# Minibinder design against a Bacteroidota response regulatory domain

The target was a response regulatory domain-containing protein from Bacteroidota.

Target sequence: METIIVQDKDESILDVLTLALEQEGFEVISVNTCDEKKILELIDKQRPHAVMLDIRLSDQDCIEVCKMIKLKYPHLPVIALSCNSNVHEQYHEDGFDGYIQKPFDLDLLYKVIRKHISK

Starting binder: SPEIEEKVDEILEEFKYTEDQEALYQKAARVLTTKEGVDLLHKLMKEVVEEEAGEIDADKSLSKKEKNEEKDELHDAAQLFVRRNYLHPRALNQ

Modelled complex:
């Protein structure tokens, strides 16, 4: 069973993502803050197969957290969730391995995650 | 199909102005009973979000920070609405 850390400060979004990913057969660890120390500690303890970070237009703290994840765990996939229409061009420069633009359907969510975990 | 397109258009128009998301969700579940209808709703919701985001950007009464906050909220609302319709596909056939 693959394990995914999912971060989003909106609790309703977290609940929906958790339910959707669990229905696809993933174990989910949800976090509502983009706190570097907390997220790195969870990665070390839980050894997830992927991390999903929400990048908001109003708050981009998770970009720096992504960079620290890639420094410590260069092979761990980190996927951006973003409402930015330019995320398809920007995600790689911000350090992410992949991206999903909001709003997305379940087929896209599962496809992107499966692609990166299978590498 | 034109009939499915009309139903989706009505739901998207109500999404823009509704204060009762549960009632609209139940209406959508009764009307959009096929994968085609649900897929069309998701596709057109992206267009609605883009249009509404453009209106937020054009609003000169808002600061850059306020515009970014409103766009974040817009995308969250759209995501929650379309995911509610997908998470229980069997419910859409009631």
């Amino acid at each position: 069973m693959e394990t995914i850390i999912v971060q989003d400060k909106d609790e309703s979004i977290l609940d929906v993502l958790t339910l959707a990913l669990e229905q696809e057969g993933f174990e989910v660890i949800s976090v509502n803050t983009c706190d570097e120390k907390k997220i790195l500690e969870l990665i070390d303890k839980q050894r997830p197969h992927a991390v999903m970070l929400d990048i908001r237009l109003s708050d981009q703290d998770c970009i720096e957290v992504c960079k620290m994840i890639k420094l410590k765990y260069p092979h761990l996939p980190v996927i951006a969730l973003s409402c930015n229409s330019n995320v398809h061009e920007q995600y790689h420069e911000d350090g992410f391995d992949g991206y999903i633009q909001k709003p997305f359907d379940l087929d896209l969510l599962y496809k992107v995650i499966r692609k990166h975990i299978s590498k | 199909s034109p009939e499915i397109e009309e139903k989706v258009d009505e739901i998207l128009e109500e999404f823009k102005y509704t204060e009762d998301q549960e009632a609209l969700y139940q209406k959508a579940a009764r009307v959009l009973t096929t994968k085609e209808g649900v897929d069309l709703l998701h596709k057109l919701m992206k267009e609605v979000v883009e249009e509404e985001a453009g209106e937020i950007d054009a609003d000169k009464s808002l600061s850059k920070k306020e515009k970014n906050e409103e766009k974040d909220e817009l995308h969250d609302a759209a995501q929650l609405f379309v995911r509610r319709n997908y998470l229980h596909p069997r419910a859409l056939n009631q």

Every structure and outcome described here was computed, and none was measured in an experiment.

## Helix 4 and the target's R56–S58 loop

The first design, M45V/N68H, was inferior to the starting binder by the score. In the binder, M45 on helix 3 had grazed target P103, while N68 on helix 4 had rested against target L57 and S58. The variant could not be placed reliably on the target. Histidine may have fitted the loop poorly, but its effect could not be separated from that of M45V.

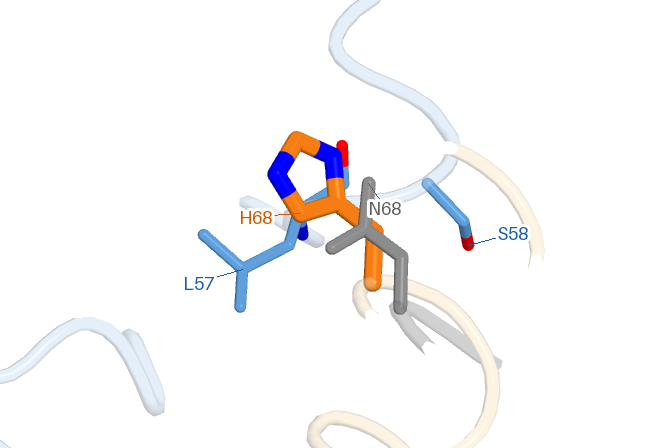
N68H beside target L57 and S58, with the old side chain in gray, the new one in orange and target residues in blue. Only one of the repeated predictions is pictured each time, with dashes for its possible hydrogen bonds; the discussion ignores those that don't recur across predictions.

N68D/A78E, also made from the starting binder, was predicted to be severely damaging. It put one carboxylate at the position facing target L57 and S58, and another where the binder's small A78 had met target P103. No dependable complex emerged. Crowding a long, charged side chain against proline was one plausible cost.

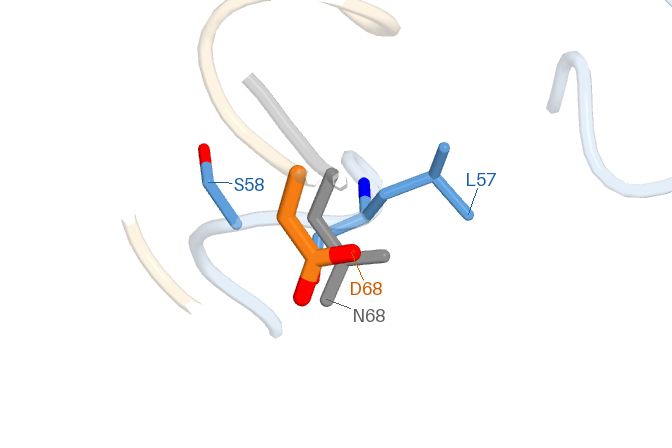
N68D with target L57 and S58.

By the score, D72I/L80A was far inferior, and the starting binder remained the running best. Binder D72 had lain against target R56 and L57, forming hydrogen bonds to S58 and to the backbone of L57 and S58. Binder L80 had covered target S12 and I13. An isoleucine side chain cannot make those bonds and alanine offers less surface, so either could have contributed. The variant's placement was uncertain.

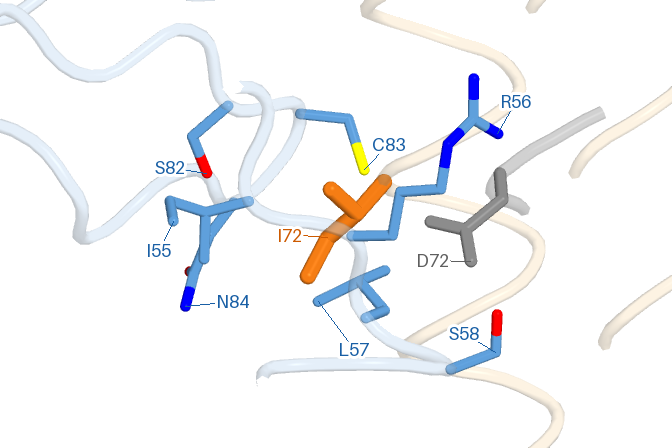
D72I laid onto the earlier design's pose, near target R56, L57, S58 and C83.

M45L/E69H was predicted to be tolerated but brought no gain and was not kept. Binder L45 lacked methionine's faint contact with target P103, and H69 only brushed target S58, against which E69 had rested. Binder Y86 also lost contact with target D105. These contacts appeared to contribute little.

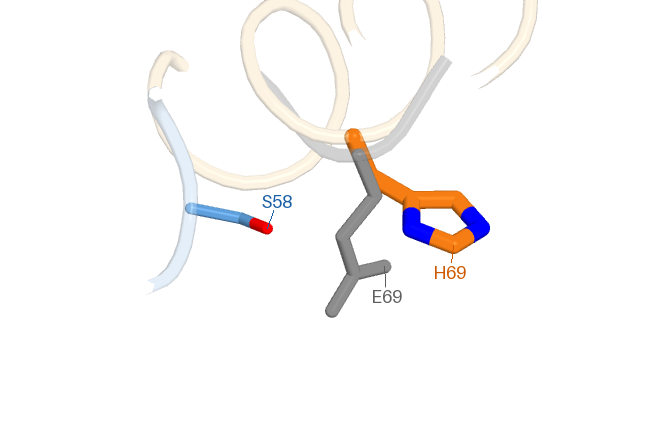
E69H next to target S58.

## The target's K102–L106 segment

H75F/F81L was superior by the score and became the running best. On binder helix 4, H75 had touched target C83 and K102 and formed a hydrogen bond to the C83 backbone. F75 gave up that bond but kept both neighbours and reached target P103, suggesting that a nonpolar ring suited the site. Elsewhere, binder H42 gained a hydrogen bond to the target P103 backbone and binder D72 a salt bridge to target R56, while binder Y86 left target D105. Binder position 81 had no stable target contact before or after, although an indirect contribution remained possible.

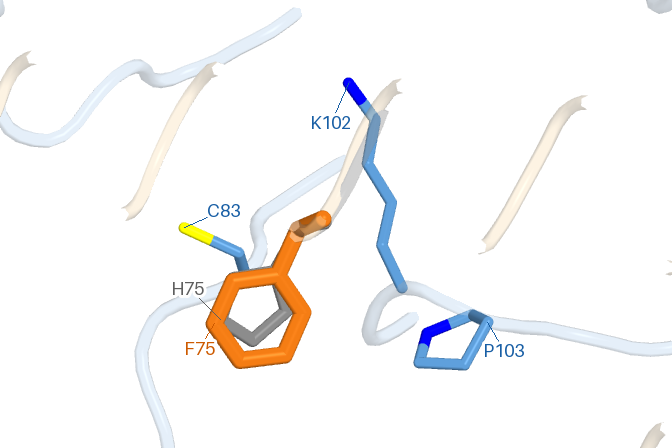
H75F among target C83, K102 and P103.

Added to that design, Q79L/R83L was predicted to be highly advantageous, and both substitutions were carried forward. Binder L79 lost glutamine's hydrogen bond to the target F104 backbone, retained contact with I13, P103 and F104, and added K102. One helical turn along, binder R83 had leaned on target D105, whereas L83 lay against V16, F104, D105 and L106. Binder Y86 regained target D105, and binder L87 met target A20. The leucines probably matched this largely hydrophobic surface better than the polar residues had, though neither was tested alone.

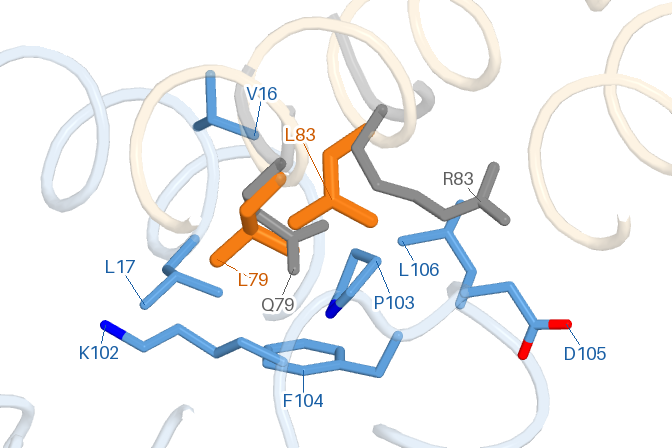
Q79L/R83L with target V16, L17 and K102–L106.

## The charged patch around target R56 and K102

D72I on its own was far inferior to the running best by the score. It removed the binder carboxylate that had hydrogen-bonded to the target's L57–S58 loop, and no reliable binding arrangement was found. The loop likely needed a polar partner there. This substitution could have sufficed to explain the D72I/L80A result, leaving the effect of L80A unknown.

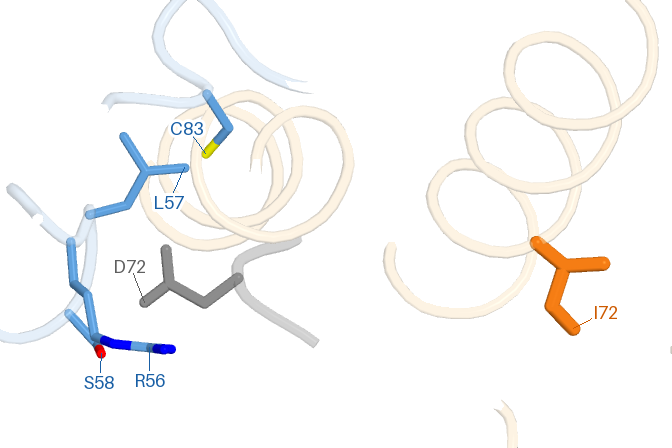
D72I overlaid on the earlier design's pose, with target R56, L57, S58 and C83.

The prediction for K71Y/D76W was that it would be severely damaging. Binder K71 had lain along target L57, while D76 had touched target I13 and formed salt bridges with R56 and K102, despite the like charge of target D10 nearby. The variant had no trustworthy placement. Lost charge pairing and added aromatic bulk were both reasonable explanations.

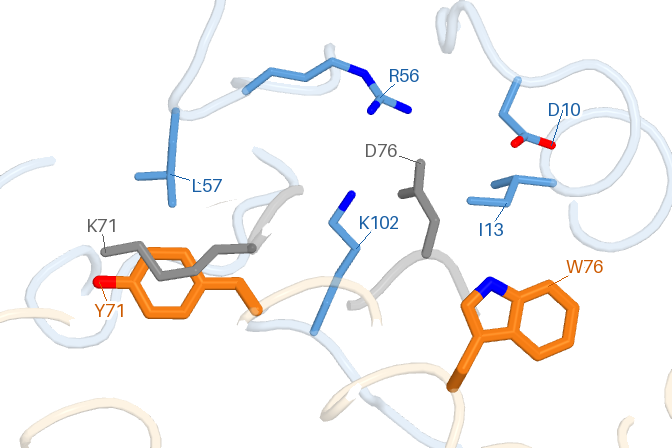
K71Y/D76W laid onto the earlier design's pose, with target D10, I13, R56, L57 and K102.

## Helix 3 and the surface around target P103

K46R/L79V proved far inferior by the score. On binder helix 3, K46 had rested on target P103, and R46 instead formed a hydrogen bond to its backbone. Binder V79 still met target K102, P103 and F104 but no longer reached I13, and binder L83 lost target D105. Valine's shorter reach and lower helix propensity may have been responsible, but K46R could not be excluded.

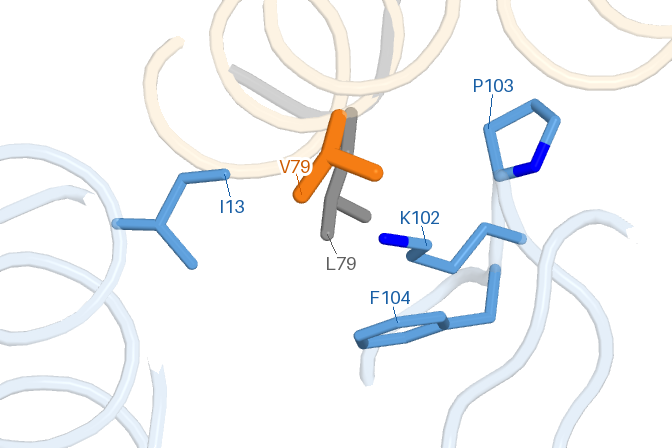
L79V with target I13, K102, P103 and F104.

E22F/H42D was predicted to be strongly damaging. Binder position 22, on helix 2, made no lasting target contact with either side chain. Binder H42 had bonded to the target P103 backbone and touched F104 and D105, and D42 kept none of this. Binder L83 also lost target F104, while binder V82 picked up D105. Repulsion between the new aspartate and target D105 was a possible cause, as was an effect of E22F on the binder's fold.

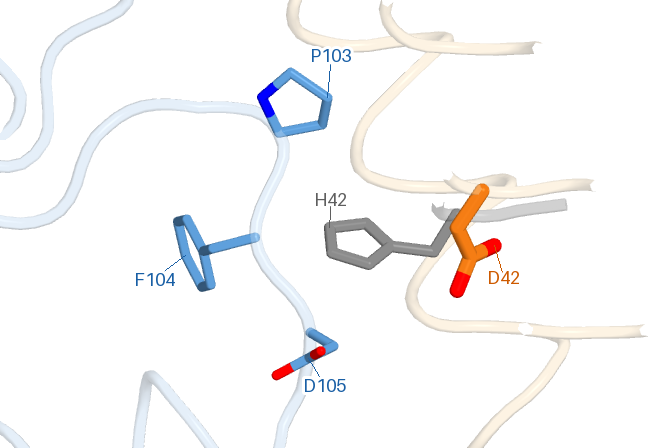
H42D near target P103, F104 and D105.

## Along helix 4, from the R56 loop to the target's helices

R84H left the score about level and was not adopted. Arginine and histidine at this binder position both contacted target V16, so the contact apparently did not require arginine. Binder N68 gained a hydrogen bond to the target L57 backbone, while binder L83 lost contact with target D105.

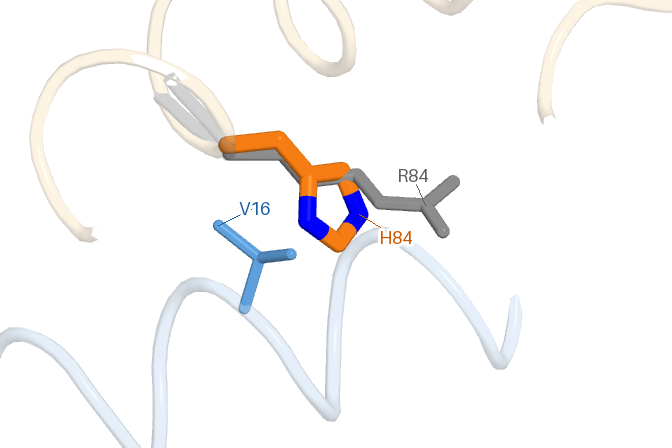
R84H beside target V16.

With D72M/L87T, the design was far inferior by the score. Methionine could not reproduce the hydrogen bonds from binder D72 to the target's L57–S58 loop, and threonine offered less nonpolar surface where binder L87 had met target V16 and A20. The complex could not be modelled with confidence. The result fitted a need for polar contacts at position 72, although L87T may have added to the cost.

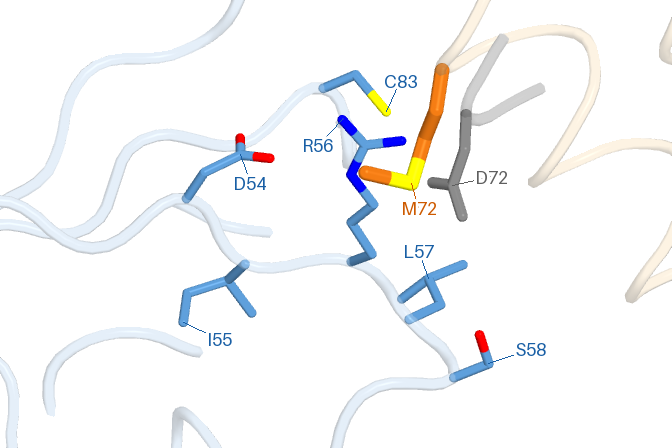
D72M with target D54–S58 and C83.

P89V was predicted to be advantageous and joined the running best. Neither proline nor valine at this binder position held a contact with the target, but neighbouring binder R90 gained a hydrogen bond to target Y110. Proline lacks the backbone NH needed for regular helical bonding, so replacing it may have let the end of helix 4 position R90 better.

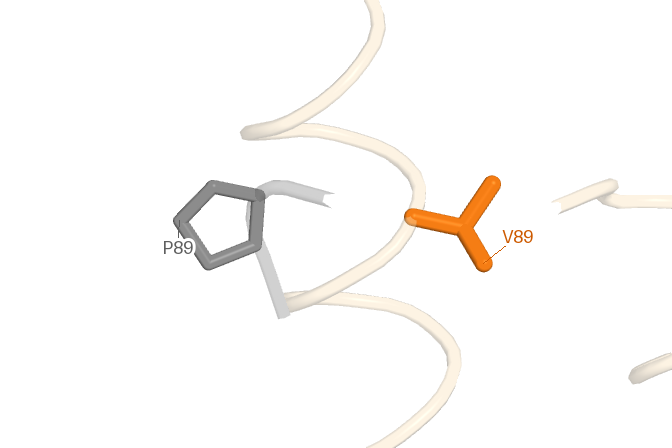
P89V, with the old binder laid onto the new pose and no target residue close enough to draw.

## The rim and centre of the interface

K71V/Y86I was neither superior nor inferior by the score and was set aside. Binder V71 still met target L57, and I86 preserved tyrosine's contacts with target D105 and L106. Binder R90 gained contact with target L106, while binder H42 no longer rested against P103. Smaller aliphatic side chains seemed adequate at both substituted positions.

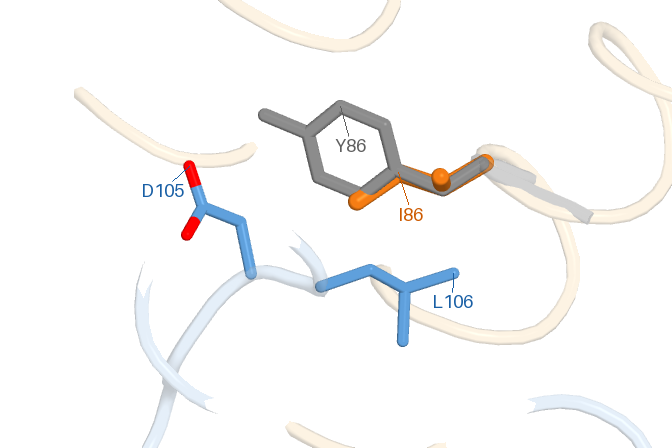
Y86I against target D105 and L106.

V82L was predicted to be tolerated, leaving the running best unchanged. Binder V82 had only skimmed target F104, whereas L82 settled against P103. The contacts did not explain why this closer fit brought no gain.

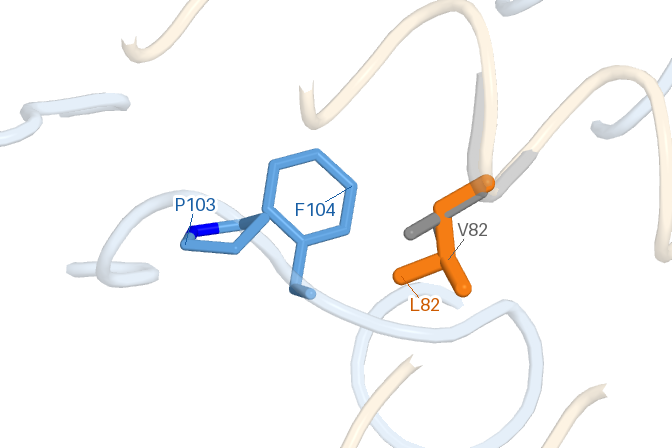
V82L near target P103 and F104.

The single substitution D76L was predicted to be severely damaging. Binder D76 had sat close to the acidic target residues D8, D10 and D54 while forming salt bridges with R56 and K102. Leucine removed the repulsion and the attraction together, and no convincing complex remained. The salt bridges probably outweighed the nearby like charges, a reading that also fitted K71Y/D76W.

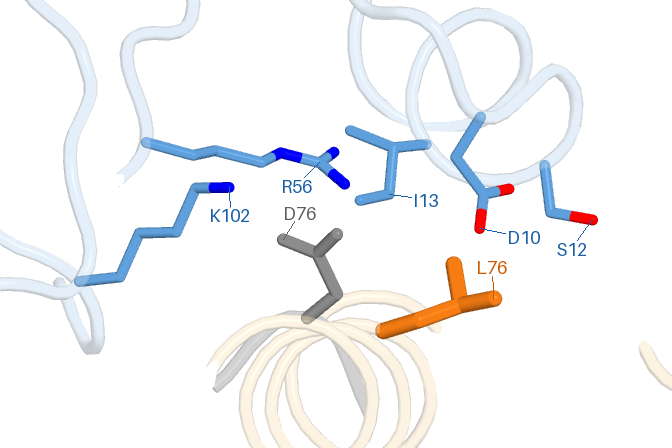
D76L with target D10, S12, I13, R56 and K102.

H42N was comparable to the running best by the score and was not retained. Binder H42 had bonded to the target P103 backbone and lain against P103, F104 and D105, all of which N42 only grazed. Binder L83 exchanged target D105 for L17, binder F75 lost target P103, and binder D39 was no longer close to the like charge of target D105. Histidine's contacts thus seemed dispensable, suggesting that the cost of E22F/H42D came from the added charge or from E22F.

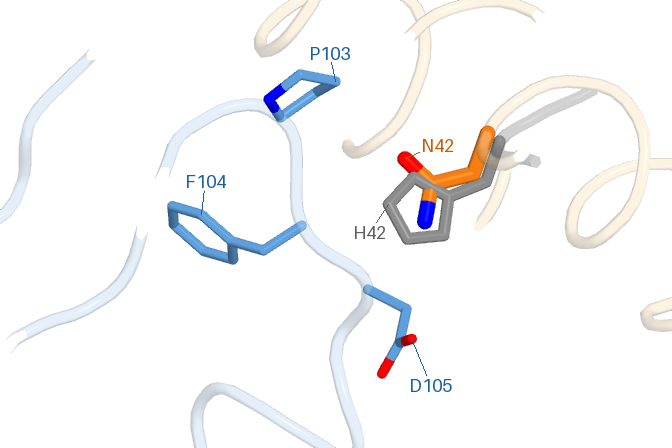
H42N beside target P103, F104 and D105.

## The whole interface

The best design overall carried H75F/Q79L/F81L/R83L/P89V. It was far superior to the starting binder by the score, and its interface was predicted with confidence.

Final binder: SPEIEEKVDEILEEFKYTEDQEALYQKAARVLTTKEGVDLLHKLMKEVVEEEAGEIDADKSLSKKEKNEEKDELFDAALLLVLRNYLHVRALNQ

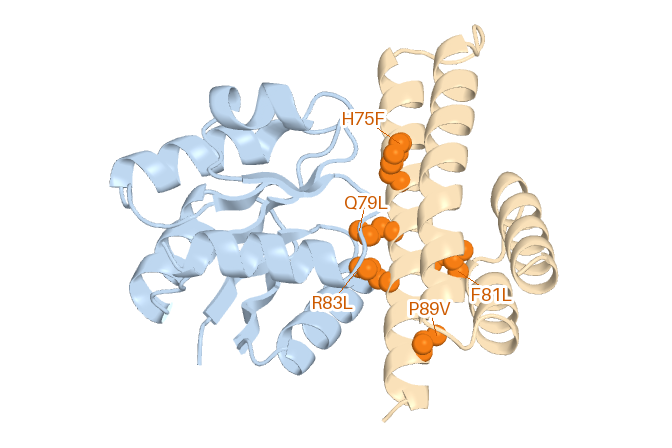
The final complex, with the target in pale blue, the binder in pale orange and the side chains that differ from the start as orange spheres.

The predictions favored a binder whose helix 4 paired two acidic anchors with a hydrophobic face. Binder D72 supplied hydrogen bonds to the target's R56–S58 loop, and D76 paired with target R56 and K102. Phenylalanine at binder position 75 and leucines at 79 and 83, each introduced as part of a pair, covered target C83, I13, V16 and K102–L106. Valine was preferred to proline at binder position 89, where it accompanied a bond from R90 to target Y110. Binder positions 69, 71, 82, 84 and 86 had room for variation, and 42 accepted a neutral asparagine.

Above all, the predictions argued against hydrophobic replacements for binder D72 or D76. On the less certain evidence of paired substitutions, they also disfavored smaller side chains at binder positions 79, 80 and 87, and new negative charges at 42, 68 and 78.